A phenylalanine on a helix, with methionine, leucine and valine nearby and lysines and arginines all around, marks this site on the antibiotic biosynthesis monooxygenase from Hyphomonas. The design facing it is a helical minibinder of 65 residues.

Target sequence: MPCSGNPGCAMKSCRTGPKTRVCRSASTMRWCGTKGANAMIIVTGSVRTRPETAAELVALCRDHCARSRAEDGCIAHNVHADCDDPALLVFIEYWRDMNALKAHFALKESREFVKAARQLSAGGTRMRIFRAEEVKADA

Starting binder: DREKEDAEITFMALYQMRIAEISAAKDEKEAEKIYREAKREMRKIAEKYPDDLEEKIKEFEKEFE

The predicted pose of the binder on its target:
């Protein structure tokens, strides 16, 4: 996927967001887009549904994930229902670096989502943020 | 600086989560309690890294004027 080189995209260092940089003789499994020296950021979050608003909350969460996946620096952003506790929705997010996550938090749309989700929920909102480096088990 | 970066992201997460909790509080008493605790938490972080974070606390206060 090209970074597009879109000149209006970002100011300085975000142009390296491509996950793949095609090299003539390089394997795609270890492309230069890997940030081995810079840890990625993993965010986990959760929110509990109420029966009265569960469908609306799930839809809101899915829309937020879809919007977030289009943000610069978002590697992955998904929401999951816990198989043993169906009222518990769990977010798992992967961000390129802290600056990408900061930009995500700064968006009005993200702030509005958290407020709306909290009002539709049974409470129990939680967030954890980790620095992580992926160990390629099946590379 | 990694410690400063951690403090900044912690502050931003706290800011966002507490605004949401206050907006969803069941009554004014609960909202006021969460607001006071949020400010205390944010100020602890800003004491170590005051520049931009003190300004962010003022923005937080304006949300609830």
């Amino acid at each position: 996927m090209p970074c597009s080189g879109n000149p209006g995209c970002a100011m300085k260092s975000c142009r390296t967001g491509p996950k793949t940089r095609v090299c003539r003789s390089a394997s795609t499994m270890r492309w230069c887009g890997t940030k081995g020296a810079n840890a990625m950021i993993i965010v986990t979050g959760s929110v509990r549904t109420r029966p009265e608003t569960a469908a609306e909350l799930v839809a809101l969460c899915r829309d937020h994930c879809a919007r977030s996946r289009a943000e610069d620096g978002c590697i992955a952003h998904n929401v999951h229902a816990d198989c043993d506790d169906p009222a518990l929705l769990v977010f798992i997010e992967y961000w390129r670096d802290m600056n990408a996550l900061k930009a995500h938090f700064a968006l009005k749309e993200s702030r509005e989502f958290v407020k709306a989700a909290r009002q539709l929920s049974a409470g129990g909102t939680r967030m954890r943020i980790f620095r992580a480096e992926e160990v390629k088990a099946d590379a | 600086d990694r410690e400063k970066e951690d403090a900044e992201i912690t502050f931003m997460a706290l800011y966002q989560m507490r605004i949401a909790e206050i907006s969803a509080a069941k009554d004014e008493k609960e909202a006021e309690k969460i607001y006071r605790e949020a400010k205390r938490e944010m100020r602890k972080i800003a004491e170590k890294y005051p520049d931009d974070l003190e300004e962010k606390i003022k923005e937080f206060e304006k949300e609830f004027e």

That phenylalanine is the target's F105. The binder lays its first helix across it, with I9, M12 and A13 touching the ring. Toward one end, the binder's E5 and D6 form salt bridges with the target's R131, and E8 forms one with K102. Toward the other, the binder's Q16, I19, A20 and A24 follow the target helix bearing V114, K115, R118 and Q119.

All structures and binding effects here come from computation, and none has been measured. Each mutant is built on the best design so far, called the template, and compared with it. Every change falls in the binder's first helix.

## I9W/M12I

If I9W/M12I goes ahead, the template is predicted to remain by far the better binder. In the template, I9 nestles among the target's M98, L101, K102 and F105, while M12 lies against K102 and F105. The mutant cannot be placed reliably on the target. Tryptophan may be too bulky, or branched isoleucine may lack methionine's reach, but the pair leaves these possibilities tangled.

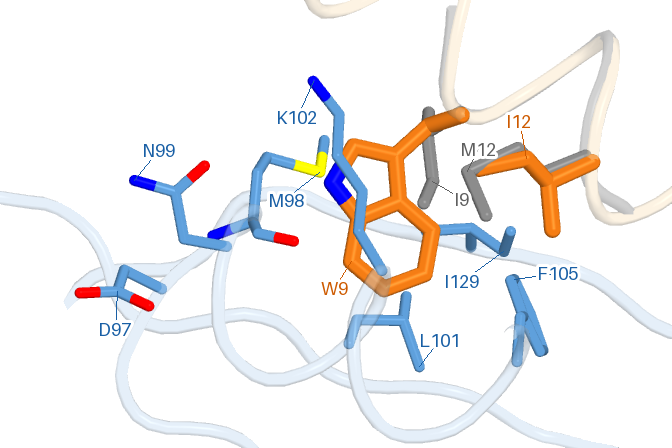
I9W/M12I laid onto the template's pose near M98, L101, K102 and F105, with old side chains gray, new ones orange and target residues blue. Only one of the repeated predictions is pictured each time, with dashes for its possible hydrogen bonds; the text goes by what most predictions agree on, which may be fewer bonds.

## Q16N/E21L

In the Q16N/E21L mutant, predicted recognition of the target is much poorer. The template's Q16 rests on the target's V114, and E21 only grazes R118. Asparagine shortens the first side chain, and leucine removes a negative charge beside an arginine. Either could matter, and no dependable pose emerges to tell them apart.

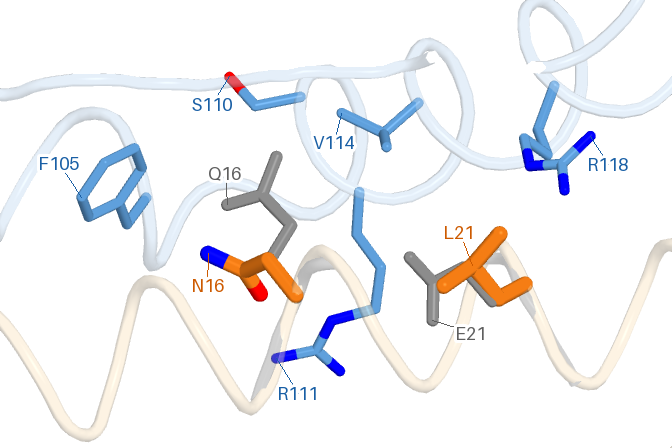
Q16N/E21L laid onto the template's pose, with the target's F105, R111, V114 and R118.

## D6E/Q16L

With D6E/Q16L installed, the design is expected to be a superior binder. E6 keeps the salt bridge that D6 made with the target's R131. Where Q16 met only V114, L16 also reaches F105 and R111. A hydrocarbon side chain plausibly suits this surface better than a polar amide, though the gain belongs to the pair. Both changes enter the template.

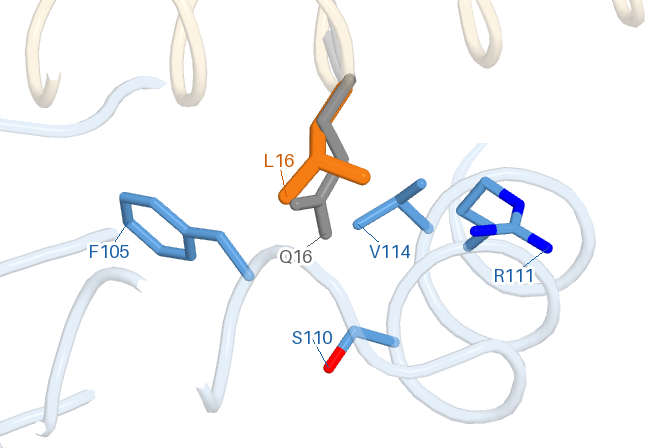
Q16L beside the target's F105, R111 and V114.

## L16K/A24E

Adopting L16K/A24E would leave the template far ahead in predicted binding. L16 sits against the target's F105, R111 and V114, and A24 against R118, but the mutant has no trustworthy pose. Lysine would bring a positive charge into a greasy patch beside an arginine, a likely liability. The larger glutamate at 24 may contribute too.

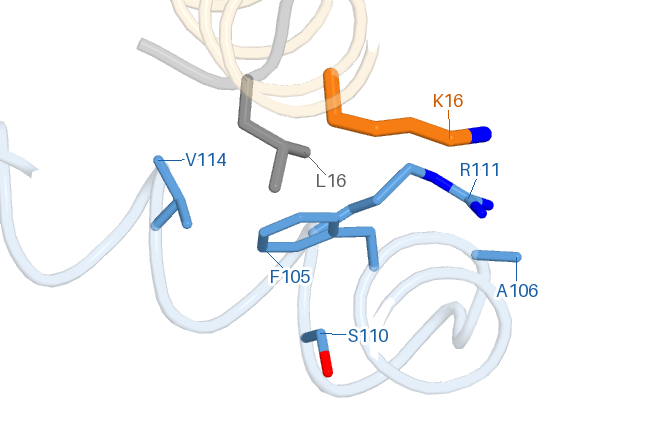
L16K with the target's F105, R111 and V114.

## L16Q/S23E

Modelled recognition falls sharply in the L16Q/S23E mutant, and its position on the target becomes uncertain. It gives up the leucine that touches the target's F105, R111 and V114, along with a serine that leans on K115 and makes a backbone hydrogen bond to Q119. The starting design docks with Q16, so glutamine alone seems an incomplete explanation.

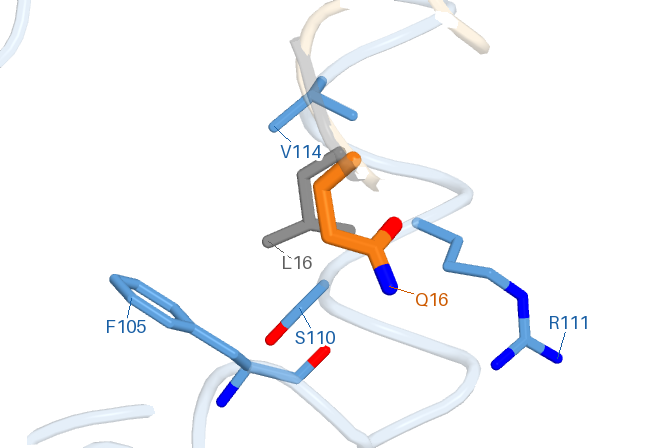
L16Q laid onto the template's pose, with the target's F105, R111 and V114.

## I9S

With I9S in place, the prediction is a far inferior binder. The template's I9 now touches the target's I129 as well as M98, L101, K102 and F105. Small, polar serine could cover little of this largely hydrophobic hollow, and the model finds no convincing complex. This lone change suggests that position 9 anchors the helix.

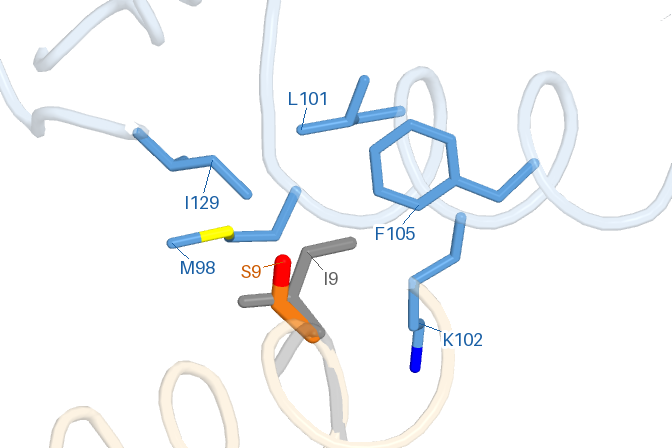
I9S laid onto the template's pose among the target's M98, L101, K102, F105 and I129.

## I9L

If I9L is made, the template is predicted to bind much better than the mutant. Leucine keeps isoleucine's contacts with the target's M98, L101, F105 and I129 but loses K102, against which the binder's E8 now packs. That is a modest rearrangement for so large a drop. The two side chains are isomers, so shape probably matters: isoleucine branches at the beta carbon, leucine one carbon farther out.

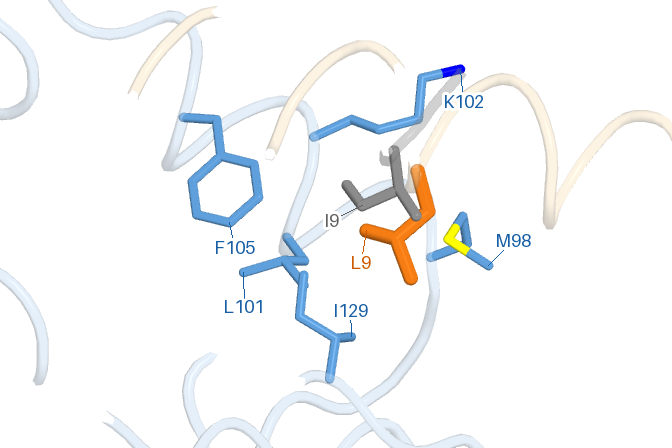
I9L among the target's M98, L101, K102, F105 and I129.

## E21D

In the E21D mutant, predicted recognition is much better. E21 hardly reaches the target's R118, whereas D21 forms a salt bridge with it. The binder's I19 also gains contact with R111 and V114. The charge is unchanged, so the likely advantage is geometric, with the shorter side chain holding its carboxylate where the arginine can meet it. E21D joins the template.

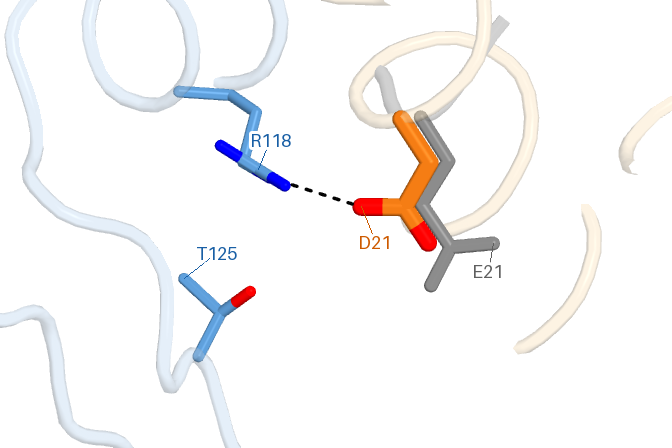
E21D with the target's R118 and T125.

## I9V

Carrying I9V, the design is expected to be a roughly equivalent binder. Valine holds on to the target's M98, L101, K102 and F105 but falls short of I129. Elsewhere, the binder's M12 loses K102, I19 loses V114 and A24 loses Q119, at little apparent cost. Valine shares isoleucine's beta branch, which supports the idea that this hollow favors that shape. The template keeps I9.

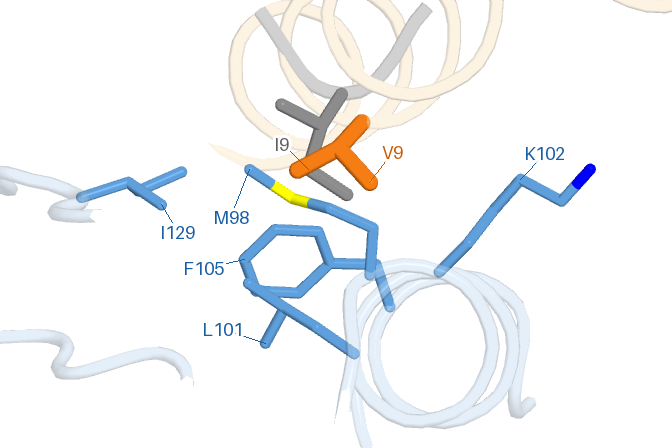
I9V among the target's M98, L101, K102, F105 and I129.

## A20Y

Should A20Y go ahead, the template stays far ahead as a predicted binder. Tyrosine keeps alanine's contacts with the target's V114 and R118, adds T125 and hydrogen-bonds to S121. The binder's M17 also gains M127, and S23 gains R118. However, the D21 salt bridge to R118 disappears, as does the packing of S23 on K115 and A24 on Q119. The ring seems to make room for itself at its neighbors' expense.

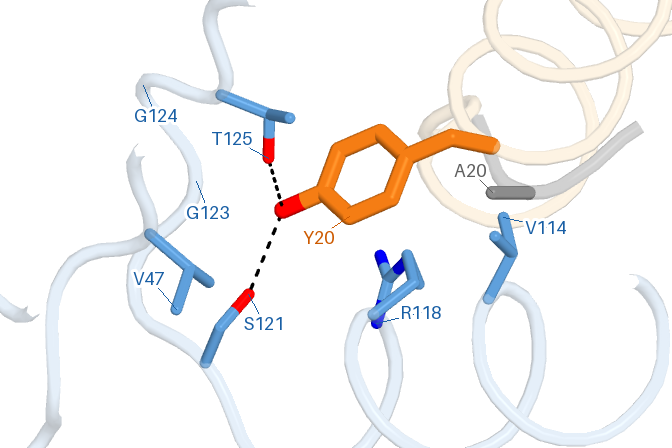
A20Y with the target's V114, R118, S121 and T125.

## I19M

The I19M mutant shows poorer recognition in the model. I19 lies against the target's R111, V114 and K115, while methionine makes no lasting contact, and the binder's L16 loses V114 too. Arginine and lysine have hydrocarbon stems that a compact side chain can rest on. Flexible methionine may simply fail to settle there.

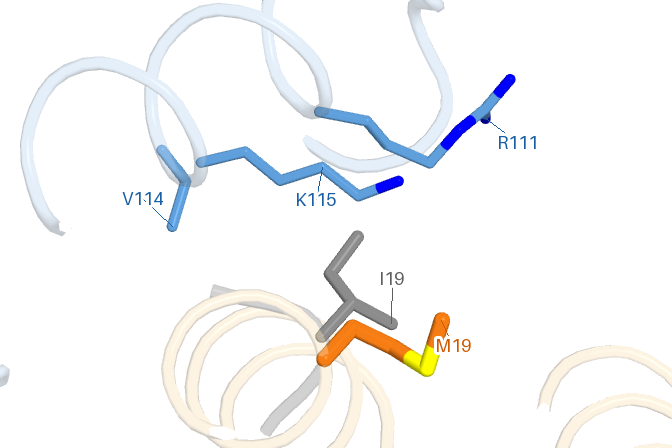
I19M beside the target's R111, V114 and K115.

## M17Y/A24E

With M17Y/A24E installed, the computed result is a much weaker binder. Position 17 trades the target's T125 for V114 and M127, and position 24 keeps R118 but loses Q119. The binder's Y15 gains R111, L16 gains S110 and A20 gains K115, while M12 loses K102 and I19 loses R111 and V114. Such scattered differences suggest a shifted helix, though neither change can be singled out as the cause.

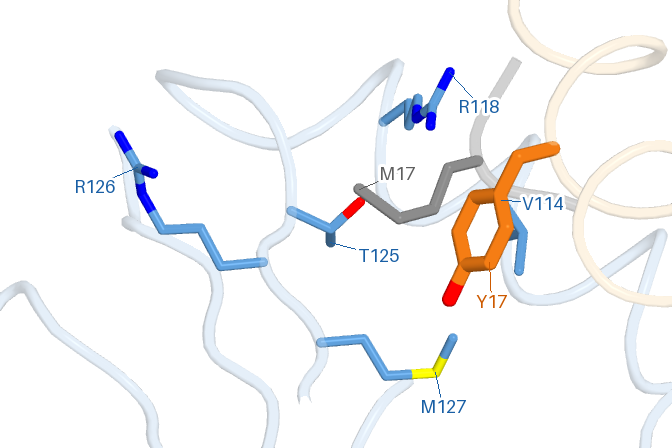
M17Y with the target's V114, T125 and M127.

## Y15M

If Y15M is adopted, the mutant about matches the template in predicted binding. Tyrosine and methionine both just brush the target's R111, and the only contact lost is between the binder's I19 and V114. Position 15 appears to lie at the edge of the interface, where the ring adds little. Y15 stays.

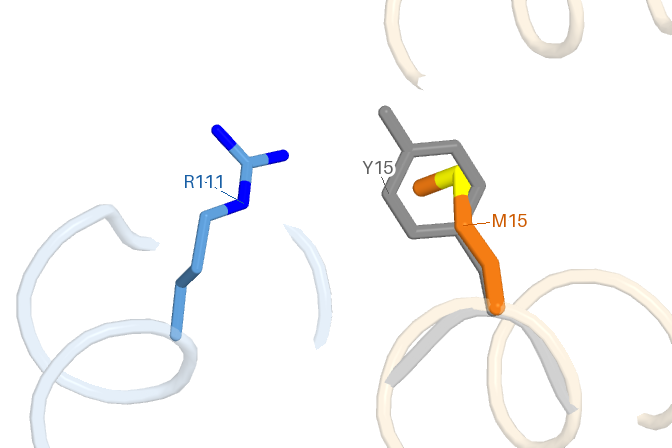
Y15M near the target's R111.

## S23E

For the S23E mutant, recognition is predicted to be far poorer. Glutamate preserves serine's packing on the target's K115 and the backbone hydrogen bond to Q119, and even adds a salt bridge to K115. The binder's I19 loses V114 and A24 loses Q119, but I9V tolerates those same losses, so the contacts do not explain the drop. S23E may also account for some of the earlier L16Q/S23E result.

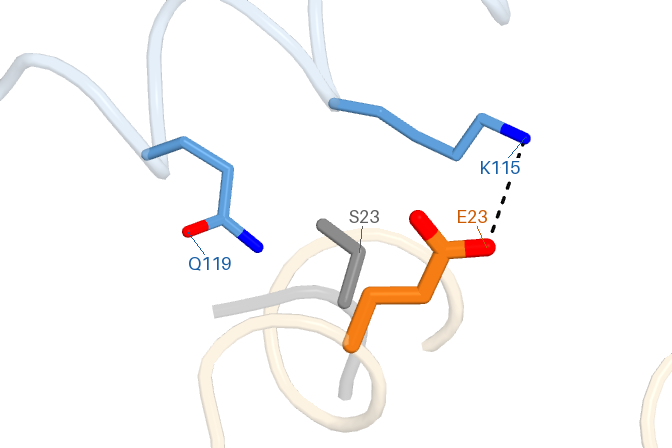
S23E with the target's K115 and Q119.

## E5W

With E5W in place, the design is modelled as a far inferior binder. E5 both packs on the target's M98 and pairs with R131, and tryptophan retains only the packing. Farther along, the binder's M12 loses K102 and I19 loses R111 and V114. A large hydrophobic surface is apparently no substitute for a carboxylate beside this arginine.

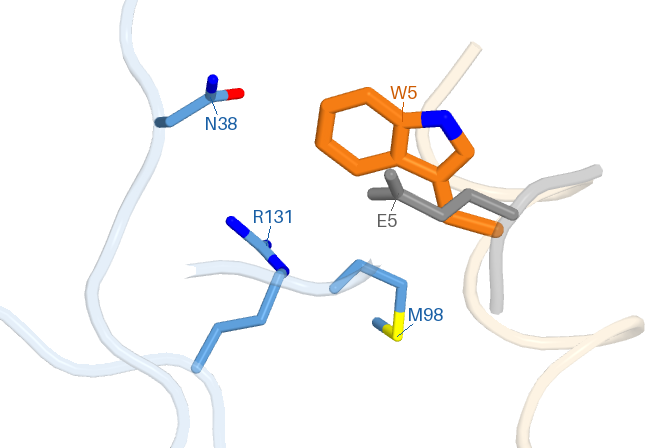
E5W with the target's M98 and R131.

## D21W

Making D21W leaves the template much the better binder, by prediction. Aspartate's salt bridge to the target's R118 is impossible for a bulky, neutral indole, and the mutant finds no reliable pose. The earlier E21 designs dock without that bridge, so added bulk or the missing charge probably contributes as well.

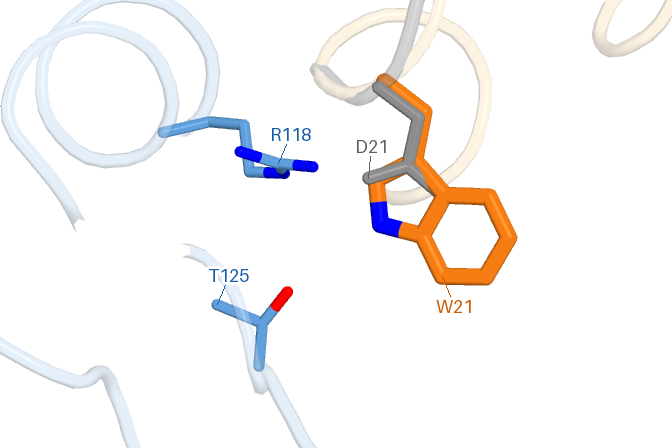
D21W laid onto the template's pose, with the target's R118 and T125.

## E8L

In the E8L mutant, expected recognition is poorer. E8 forms a salt bridge with the target's K102, which leucine scarcely touches. The binder's M12 also loses K102, I19 loses V114 and A24 loses Q119. Since I9V sheds those peripheral contacts without much effect, the missing charge pair is the likelier cause.

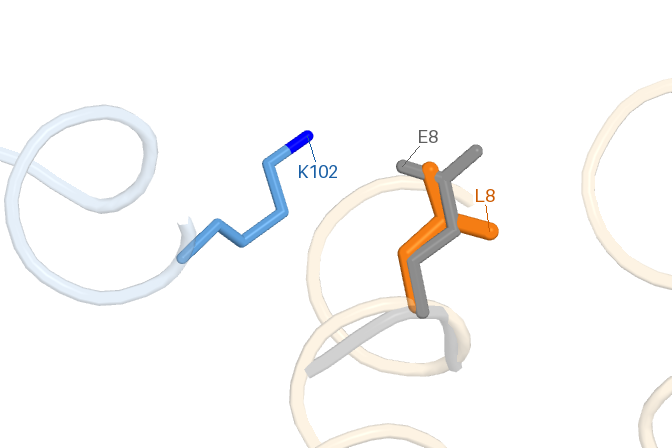
E8L beside the target's K102.

## L16F

With L16F installed, the design comes out as an inferior predicted binder. Phenylalanine keeps leucine's contacts with the target's F105, R111 and V114 and adds S110 and M127, which the binder's M17 now touches too. These gains do not account for the decline. Perhaps the rigid ring fits less comfortably than leucine, despite touching more.

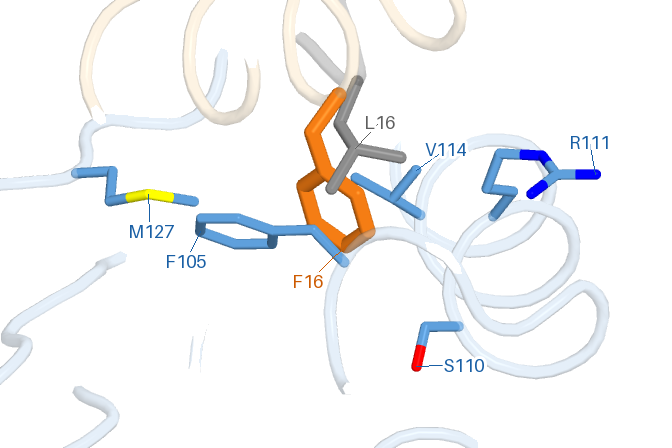
L16F with the target's F105, S110, R111, V114 and M127.

## A20P

If A20P goes ahead, the template is predicted to bind far better than the mutant. Proline retains alanine's contacts with the target's V114 and R118 and adds K115. The binder's L16 gains S110, but I19 loses R111 and V114, and S23 loses K115. Proline cannot donate the backbone hydrogen bond a helix needs, so local distortion is a plausible reason.

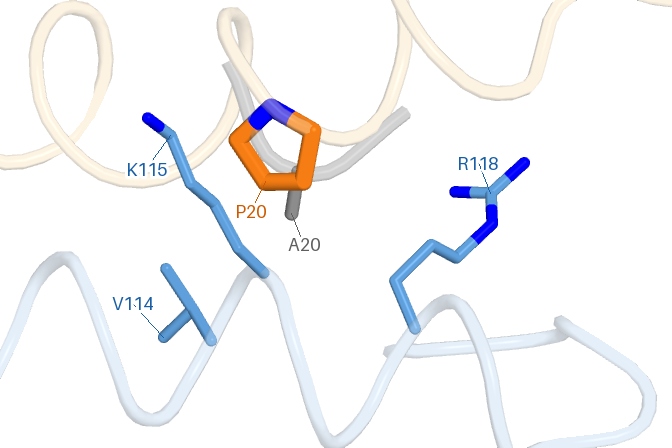
A20P with the target's V114, K115 and R118.

## What the target wants

The best design overall is D6E/Q16L/E21D. It has a confidently modelled interface and is predicted to bind far better than the starting design.

Final binder: DREKEEAEITFMALYLMRIADISAAKDEKEAEKIYREAKREMRKIAEKYPDDLEEKIKEFEKEFE

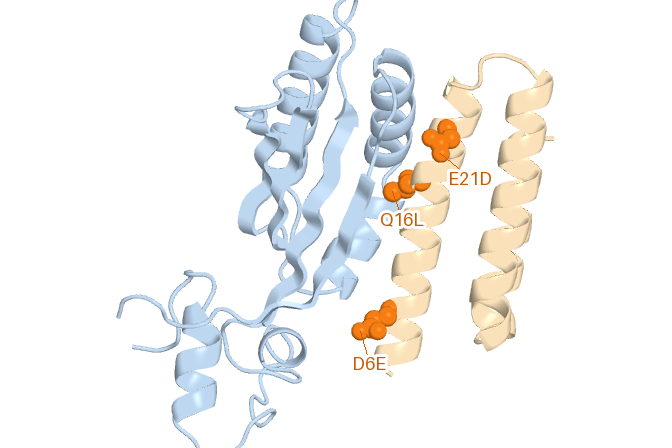
The final complex, with the target pale blue, the binder pale orange and the side chains that differ from the start as orange spheres.

The predictions favor a stripe of moderately sized hydrophobic side chains along the binder's first helix. Position 9 wants a beta-branched residue, isoleucine or valine, against the target's M98, L101, K102 and F105. Leucine is preferred at 16, against F105, R111 and V114, and isoleucine at 19, against R111, V114 and K115. The binder's M12 and M17 add packing, though neither is changed alone, and position 15 accepts tyrosine or methionine.

Around that stripe, the predictions favor acids placed to meet the target's basic residues: the binder's E5 and E6 at R131, E8 at K102 and especially the short D21 at R118. On the binder's third helix, E63 also pairs with R111, although its contribution is untested.

Where the helix passes the target's V114 through Q119, the models prefer small residues: alanine at 20, serine at 23 and, less certainly, alanine at 24. They argue against leucine or serine at 9, aromatic rings at 5, 16, 20 and 21, proline at 20, and giving up the acids at 5, 8 and 21. Extra contacts are no guarantee here, since both the hydrogen bond from Y20 and the salt bridge from E23 come with much weaker predicted binding.